# Design review: a minibinder against very short patch repair endonuclease

Target, very short patch repair endonuclease: MPKKYSEERIKVPRFNEESGFYTTPQRSKIMSKIRGKNTIPEMAFRKALYAAGYRYRVDYKKLIGKPDIALNKYKTVIFIDGEYWHGKNWKERKPKIKTNRAFWIAKIERNMQRDEEVNRELERLGYSIFRFWETEVKKELEKCLQLVLKHLDKMENQDNNKLH

Starting minibinder, 84 residues: MQRTLNEAEKARVVRFLSEKVGEAKSYRWSNYDEEPKYSYAQLDYENEKGDLFIFLFAYEIATKKVLILDTQSSEMYELDLRKQ

Co-folded model of the target and the binder:
């Protein structure tokens, strides 16, 4: 069965500063409450996604990688990754580990390898994948959310095209 | 068999770290992953001076030893929870 509706691969976004949107005082207050004291970035993202009208499953173990959020209606999964466990800036961080290097390096590189294997398998299964750093979600939740919402809107248009 | 640190053990770890990086103003513990021999966690830590730290933990289940990596300084600590 040919896949003629979408030829573009979904990029795994790393947040960029050029996404550009304006925050109103009301929206800024809402984001502050979502990112409030003791709220983990994953919970903040879930709450914002739910408030935007979307429903999802969490810690979805039926899929490889056990995505933090799975929007099954849209074949879309979201991972919210800790920077250190998943090797952000690894070229710079790896040389700085001085003691028990074999242990820590092996653990972090194994995590990075697993992330790539999970991405590849989920793509093969037809899933769209978002990976955000926890700090991206913590600092700029609304920008991360808008990337997902734009994608979900695009997926809705692709479903409409299938009705032809 | 206990696979993650309990609350008393978490408190010991925080006390140990406070001697290294200053008294805690606030902190938050997050479990990360489990393997047959280890469970992994992270501690987001703010001391009284406002300095921010992120510690990674590997808890060796069979021995109750905790390896701790300070991601900012790259210092590594080992704490044996069987010893007082």
């Amino acid at each position: 069965m040919p896949k003629k509706y979408s030829e573009e691969r979904i990029k795994v976004p790393r947040f960029n500063e050029e996404s550009g949107f304006y925050t109103t005082p009301q929206r800024s207050k809402i984001m502050s409450k979502i990112r409030g004291k003791n709220t983990i970035p994953e919970m903040a993202f879930r709450k914002a996604l739910y408030a935007a009208g979307y429903r999802y499953r969490v810690d979805y173990k039926k899929l490889i990688g056990k995505p933090d959020i799975a929007l099954n209606k849209y074949k879309t999964v979201i991972f919210i990754d800790g920077e250190y466990w998943h090797g952000k800036n690894w070229k710079e961080r790896k040389p700085k580990i001085k003691t028990n290097r074999a242990f820590w390096i092996a653990k972090i590189e194994r995590n990075m390898q697993r992330d790539e294997e999970v991405n590849r398998e989920l793509e093969r299964l037809g899933y769209s994948i978002f990976r955000f750093w926890e700090t991206e979600v913590k600092k700029e939740l609304e920008k991360c959310l808008q990337l997902v919402l734009k994608h979900l809107d695009k997926m809705e248009n692709q479903d409409n095209n299938k009705l032809h | 068999m206990q696979r993650t640190l309990n609350e008393a053990e978490k408190a010991r770890v925080v006390r140990f770290l406070s001697e290294k990086v200053g008294e805690a103003k606030s902190y938050r513990w997050s479990n990360y992953d489990e393997e047959p021999k280890y469970s992994y966690a992270q501690l987001d830590y703010e001391n009284e001076k406002g300095d921010l730290f992120i510690f990674l933990f590997a808890y060796e289940i069979a021995t109750k030893k905790v390896l701790i990596l300070d991601t900012q300084s790259s210092e590594m600590y080992e704490l044996d929870l069987r010893k007082q």

The site centred on the target's aromatic residues Y84 and W85, in a loop, and F103 and W104, in a helix, with the basic K107, R110 and R114 alongside. The starting binder covered the aromatics with strand residues including Y38, Y40, I54, L56, A58, L67 and L69. Its D33 and E35 paired with the basic residues, and its loop residue Y32 reached target W85, H86 and N111.

All structures and outcomes here were computed rather than measured, so each ranking is a prediction of binding based on a modelled interface. Each variant was made from, and compared with, the reference, meaning the best design up to that point.

## 1. E35Y and Y38V

E35Y with Y38V ranked far lower than the starting design. On binder strand 2, E35 had formed salt bridges with target K107 and R110, whereas tyrosine offered a hydrogen bond to R114. On strand 3, Y38 had rested against target F103, while valine only grazed target F15 as the binder adopted a different pose. Losing either the charge pairing or the aromatic contact could have been responsible.

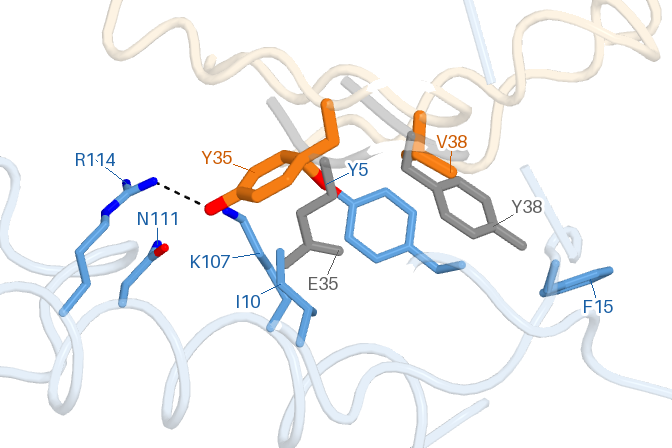
E35Y and Y38V near target F15, K107 and R114, with the old binder overlaid on the new pose, old side chains gray, new ones orange and target residues blue. Only one of the repeated predictions is pictured each time, with dashes for its possible hydrogen bonds; only those that persist from model to model count as bonds in the text.

## 2. Y32F and A58S

The variant carrying Y32F and A58S ranked far worse. Binder Y32 had lain against target W85, H86 and N111, hydrogen bonding to the latter two, and A58 on strand 4 had met target F103 and W104. The substitutions removed a hydroxyl from a polar contact and added one beside aromatic rings. The binder could not be placed reliably, so the new contacts were unknown.

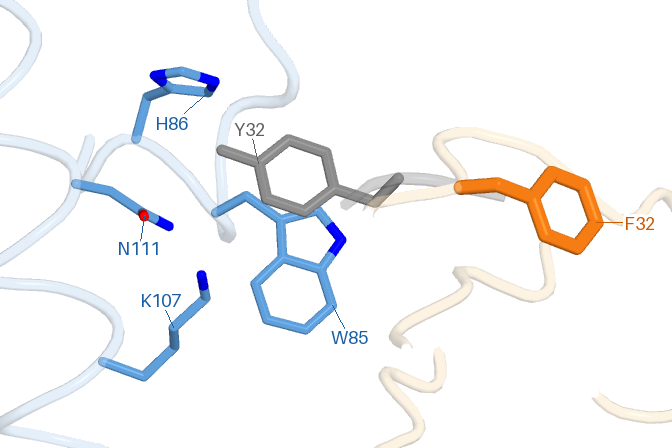
Y32F superimposed on the earlier pose, with target W85, H86, K107 and N111.

## 3. Y32F and L56A

Pairing Y32F with L56A also ranked far lower. Binder L56, on strand 4, had spanned target Y84, W85 and W104, and alanine was probably too short to fill that space. No dependable pose emerged, however, and the effect could not be separated from the loss of the binder's Y32 hydroxyl.

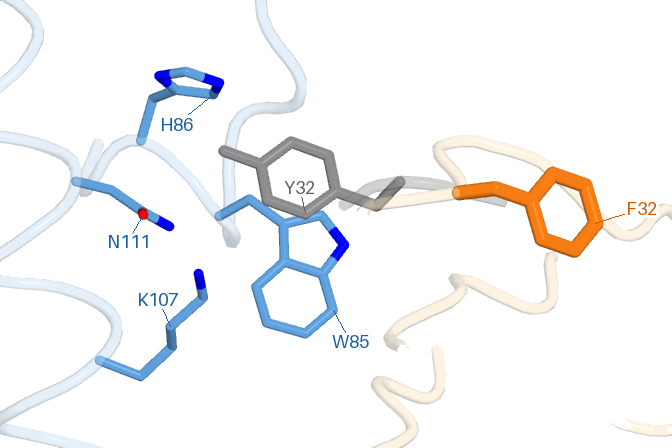
Y32F among target W85, H86, K107 and N111, with the variant placed in the earlier pose.

## 4. L69M

L69M ranked higher and became the reference. Leucine on binder strand 5 had contacted target W104; methionine kept that contact and also reached target I97 as the pose shifted. Its longer, more flexible side chain probably suited the hydrophobic surface between the target's loop and helix.

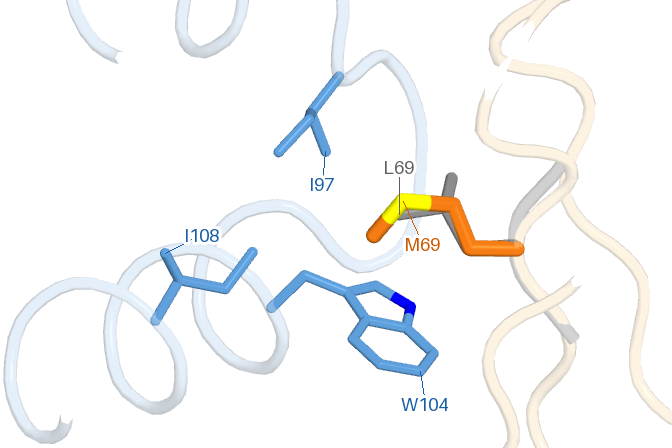
L69M beside target I97, W104 and I108.

## 5. W29F

With W29F, the design ranked lower than the new reference. Tryptophan on binder strand 1 had made no consistent target contact, and phenylalanine only brushed target M31, S32 and I34. The pose moved, bringing binder R28 against target M31 and taking binder A58 off target W104. The cost may therefore have been indirect, arising from how the sheet sat on the site.

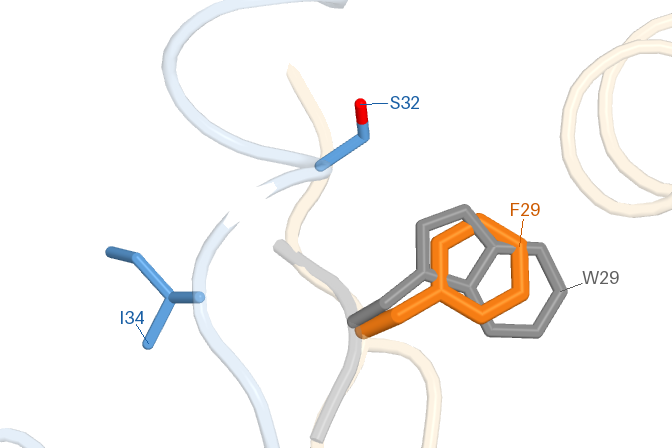
W29F near target S32 and I34, with the old binder overlaid on the new pose.

## 6. F57V and S74W

Together, F57V and S74W ranked better, and both were carried forward. On binder strand 6, serine had hydrogen bonded to the backbone of target K96; tryptophan instead lay against target R93, K96 and I97. A broad indole ring can cover both isoleucine and the hydrocarbon stems of basic side chains.

Binder position 57, on strand 4, only skimmed target W85 and W104 before and after. Elsewhere, binder Y32 gained packing against target N111, and binder A58 lost it against W104. The contacts pointed to S74W as the likelier contributor, but neither substitution was tested alone.

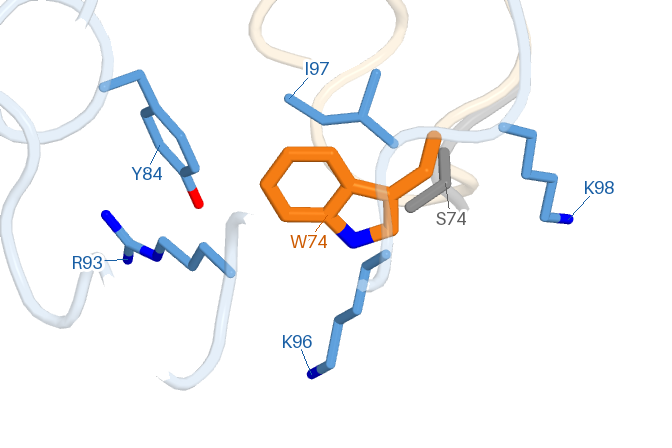
S74W with target Y84, R93, K96, I97 and K98.

## 7. Y32E

Y32E ranked far below the reference. Glutamate in this binder loop held no lasting target contact, giving up tyrosine's packing and hydrogen bonds around target W85, H86 and N111. In the shifted pose, binder N31 hydrogen bonded to target E134, the binder's A41 backbone bonded to target W85, and binder A58 regained target W104. These additions apparently did not make up for the missing ring and hydroxyl.

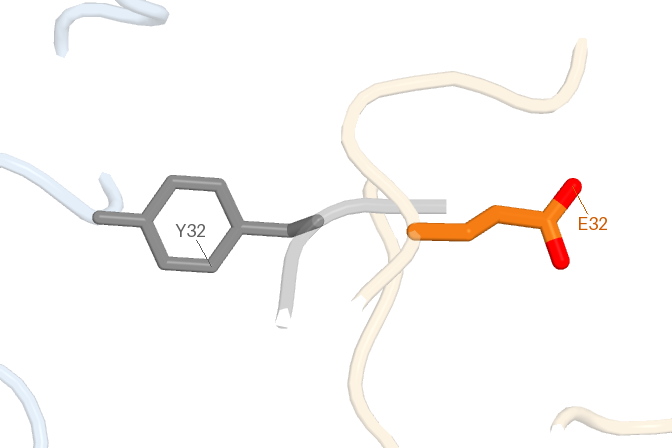
Y32E with the old binder overlaid on the new pose and no target residue near enough to draw.

## 8. A41I and T71H

The combination of A41I and T71H ranked far worse. Direct contacts changed little: binder position 41 on strand 3 still grazed target W85, and loop position 71 still met target Y84. As the pose shifted, binder Y32 lost its packing against target N111, while binder R28, Y40 and Q42 gained contacts with target I40, F103 and W85, respectively. Added bulk may have disturbed the fit, but the contacts did not explain so large a drop.

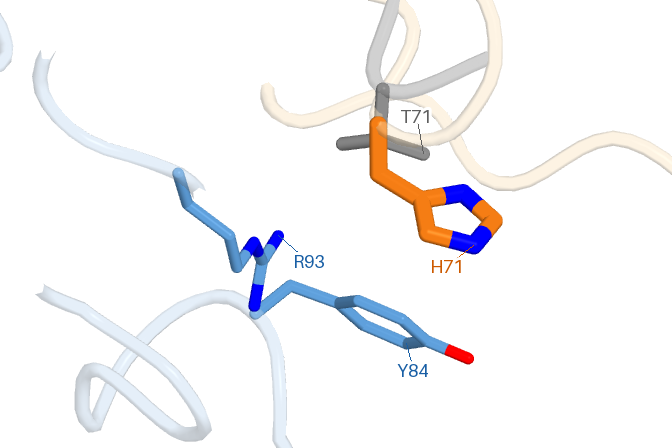
T71H next to target Y84 and R93.

## 9. A41L

A41L ranked about level with the reference, which was retained. Like alanine, leucine made only glancing contact with target W85. Binder Y40 gained packing against target F103, and binder Q42 a hydrogen bond to W85, without evident benefit. This tolerance of a larger residue cast suspicion on T71H in variant 8, although branching near the backbone could make isoleucine behave differently from leucine.

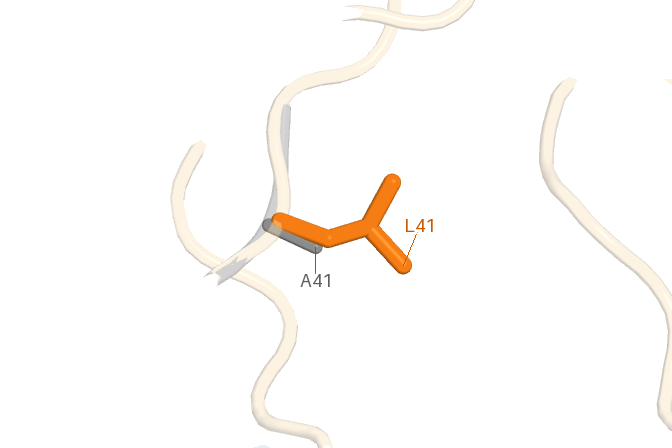
A41L with the old binder superimposed on the new pose and no target residue within drawing range.

## 10. Y32F

On its own, Y32F ranked far lower. The pose shifted, and phenylalanine kept none of tyrosine's steady contacts with target W85, H86 and N111. Since only the hydroxyl was removed, its hydrogen bonds probably held the ring in place. This substitution might also have accounted for much of the drop in variants 2 and 3, though those came from an earlier reference.

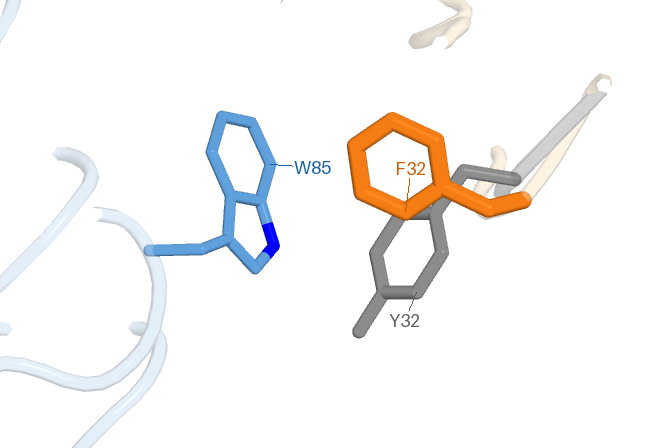
Y32F and target W85, with the old binder overlaid on the new pose.

## 11. D33N and Y40L

Introducing D33N and Y40L gave a variant that ranked far worse. Binder D33 on strand 2 had formed a salt bridge with target K107, while Y40 on strand 3 had leaned on that lysine and on target W85. Asparagine removed the charge and leucine the aromatic face. Either loss could have mattered, and the modelled placement was too uncertain to show what replaced those contacts.

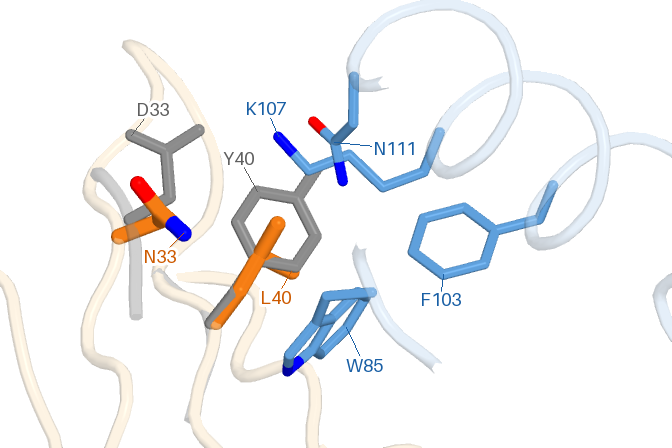
Y40L and D33N placed in the earlier pose, with target W85, F103, K107 and N111.

## 12. Y32R and A58R

Y32R plus A58R ranked far lower. Binder R32 still touched target W85 and formed a salt bridge with E134, but lacked tyrosine's hydrogen bonds to target H86 and N111. Binder R58 stayed against target F103, putting a large charged group on a hydrophobic surface.

In the shifted pose, binder D33 and Y40 picked up target W85 and F103, respectively, while binder Y38 left F103 and binder M69 left target I97. The new contacts seemingly could not offset the disruption, which could not be assigned to either arginine alone.

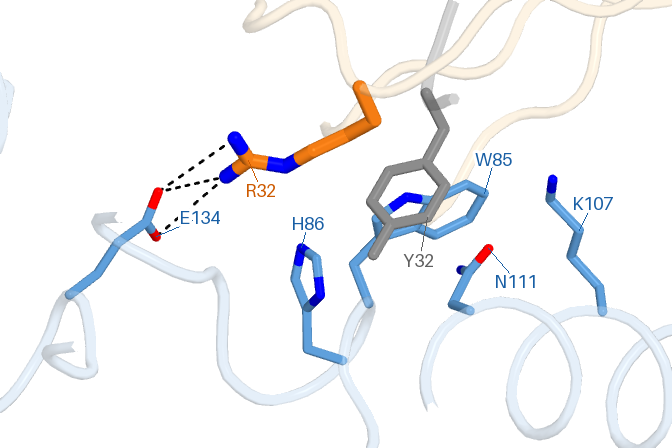
Y32R with target W85, H86, K107, N111 and E134.

## 13. L56Q and E75Q

The L56Q and E75Q variant ranked far worse. Where binder L56 had contacted target Y84, W85 and W104, glutamine retained only W85, and the binder sat in a different pose. Position 75 on binder strand 6 had no stable target contact in either form. A polar amide amid the aromatics was the more plausible cause, though an effect of the lost charge at 75 was not excluded.

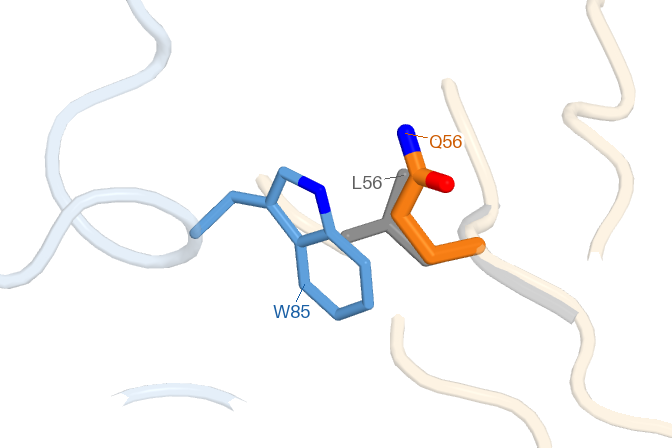
L56Q beside target W85, with the old binder superimposed on the new pose.

## 14. A58S

A58S alone ranked far lower. Alanine on binder strand 4 had sat against target F103, and with serine no reliable pose was found. The size change was small, so the likely problem was polarity: a hydroxyl is costly to bury against a ring without a hydrogen-bonding partner. That reading also fitted the paired variants with serine or arginine here.

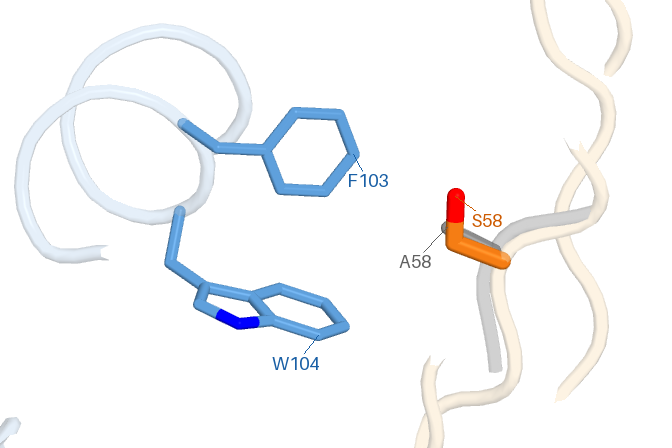
A58S placed in the earlier pose beside target F103 and W104.

## 15. Y38F

Y38F ranked worse than the reference. Either ring on binder strand 3 contacted target F103, although the pose shifted with phenylalanine. The tyrosine had shown no hydrogen bond to the target, so the contacts left the preference for its hydroxyl unexplained.

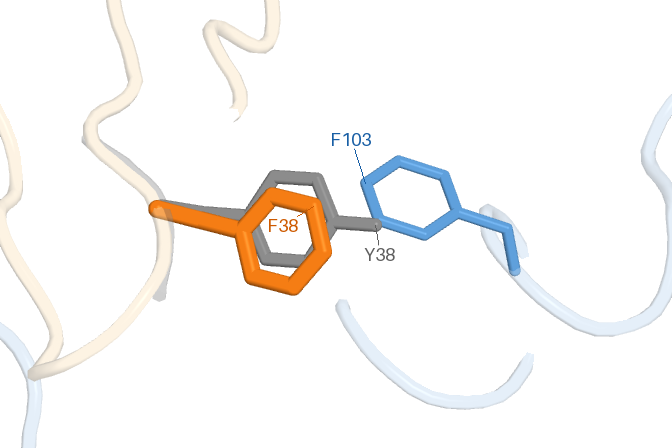
Y38F against target F103, with the old binder overlaid on the new pose.

## 16. T4R

T4R ranked higher and was kept. Neither threonine nor arginine in this N-terminal binder loop contacted the target consistently, but the pose shifted. Binder R28 gained packing against target I40 and a salt bridge with target E134, to which binder N31 also hydrogen bonded. Meanwhile, binder Y32 lost its contacts with target W85 and H86. The benefit appeared indirect, and the contacts did not reveal how arginine produced it.

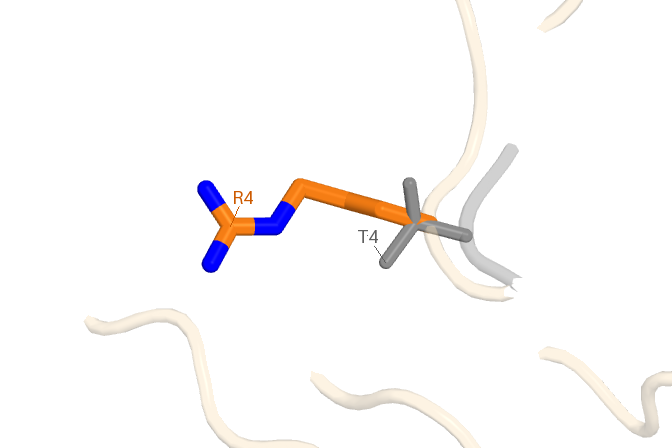
T4R, with no target residue close enough to be drawn.

## The final design and what the target wants

The best design carried T4R, F57V, L69M and S74W. It ranked far higher than the start, and its interface was predicted with confidence.

Final sequence: MQRRLNEAEKARVVRFLSEKVGEAKSYRWSNYDEEPKYSYAQLDYENEKGDLFIFLVAYEIATKKVLIMDTQSWEMYELDLRKQ

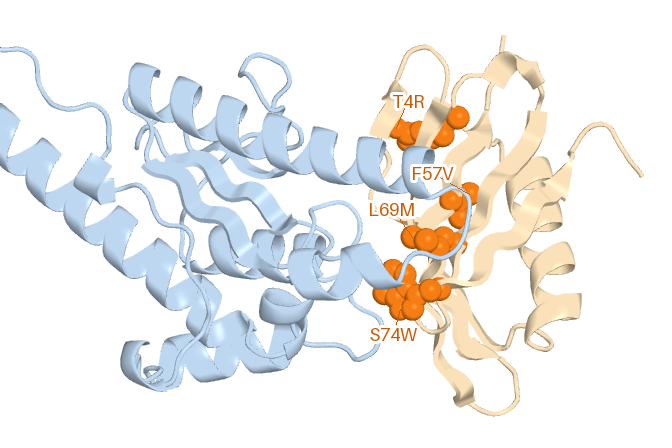
The whole final complex, with the target pale blue, the binder pale orange and side chains that differ from the start as orange spheres.

The predictions favored a hydrophobic sheet over target Y84, W85, F103 and W104. Binder L56 and the small, nonpolar A58 lay at its centre, supported by I54, L67 and the tyrosines at 38 and 40. Higher-ranking designs extended that surface toward target I97, with methionine at binder position 69 and tryptophan at 74, the latter tested only alongside F57V.

Around this core, the favored designs matched charges: binder D33 and E35 faced target K107, R110 and R114, while binder R28 and the neutral N31 engaged target E134. Tyrosine remained the safest choice at binder position 32, since every variant replacing it ranked far worse, although its contacts were absent from the final pose.

The predictions argued against polar residues at binder position 58 and against phenylalanine at 29, 32 or 38. On the less direct evidence of paired substitutions, they also disfavored shrinking binder L56 or making it polar, neutralizing D33 or E35, removing the rings at 38 or 40, and placing histidine at 71.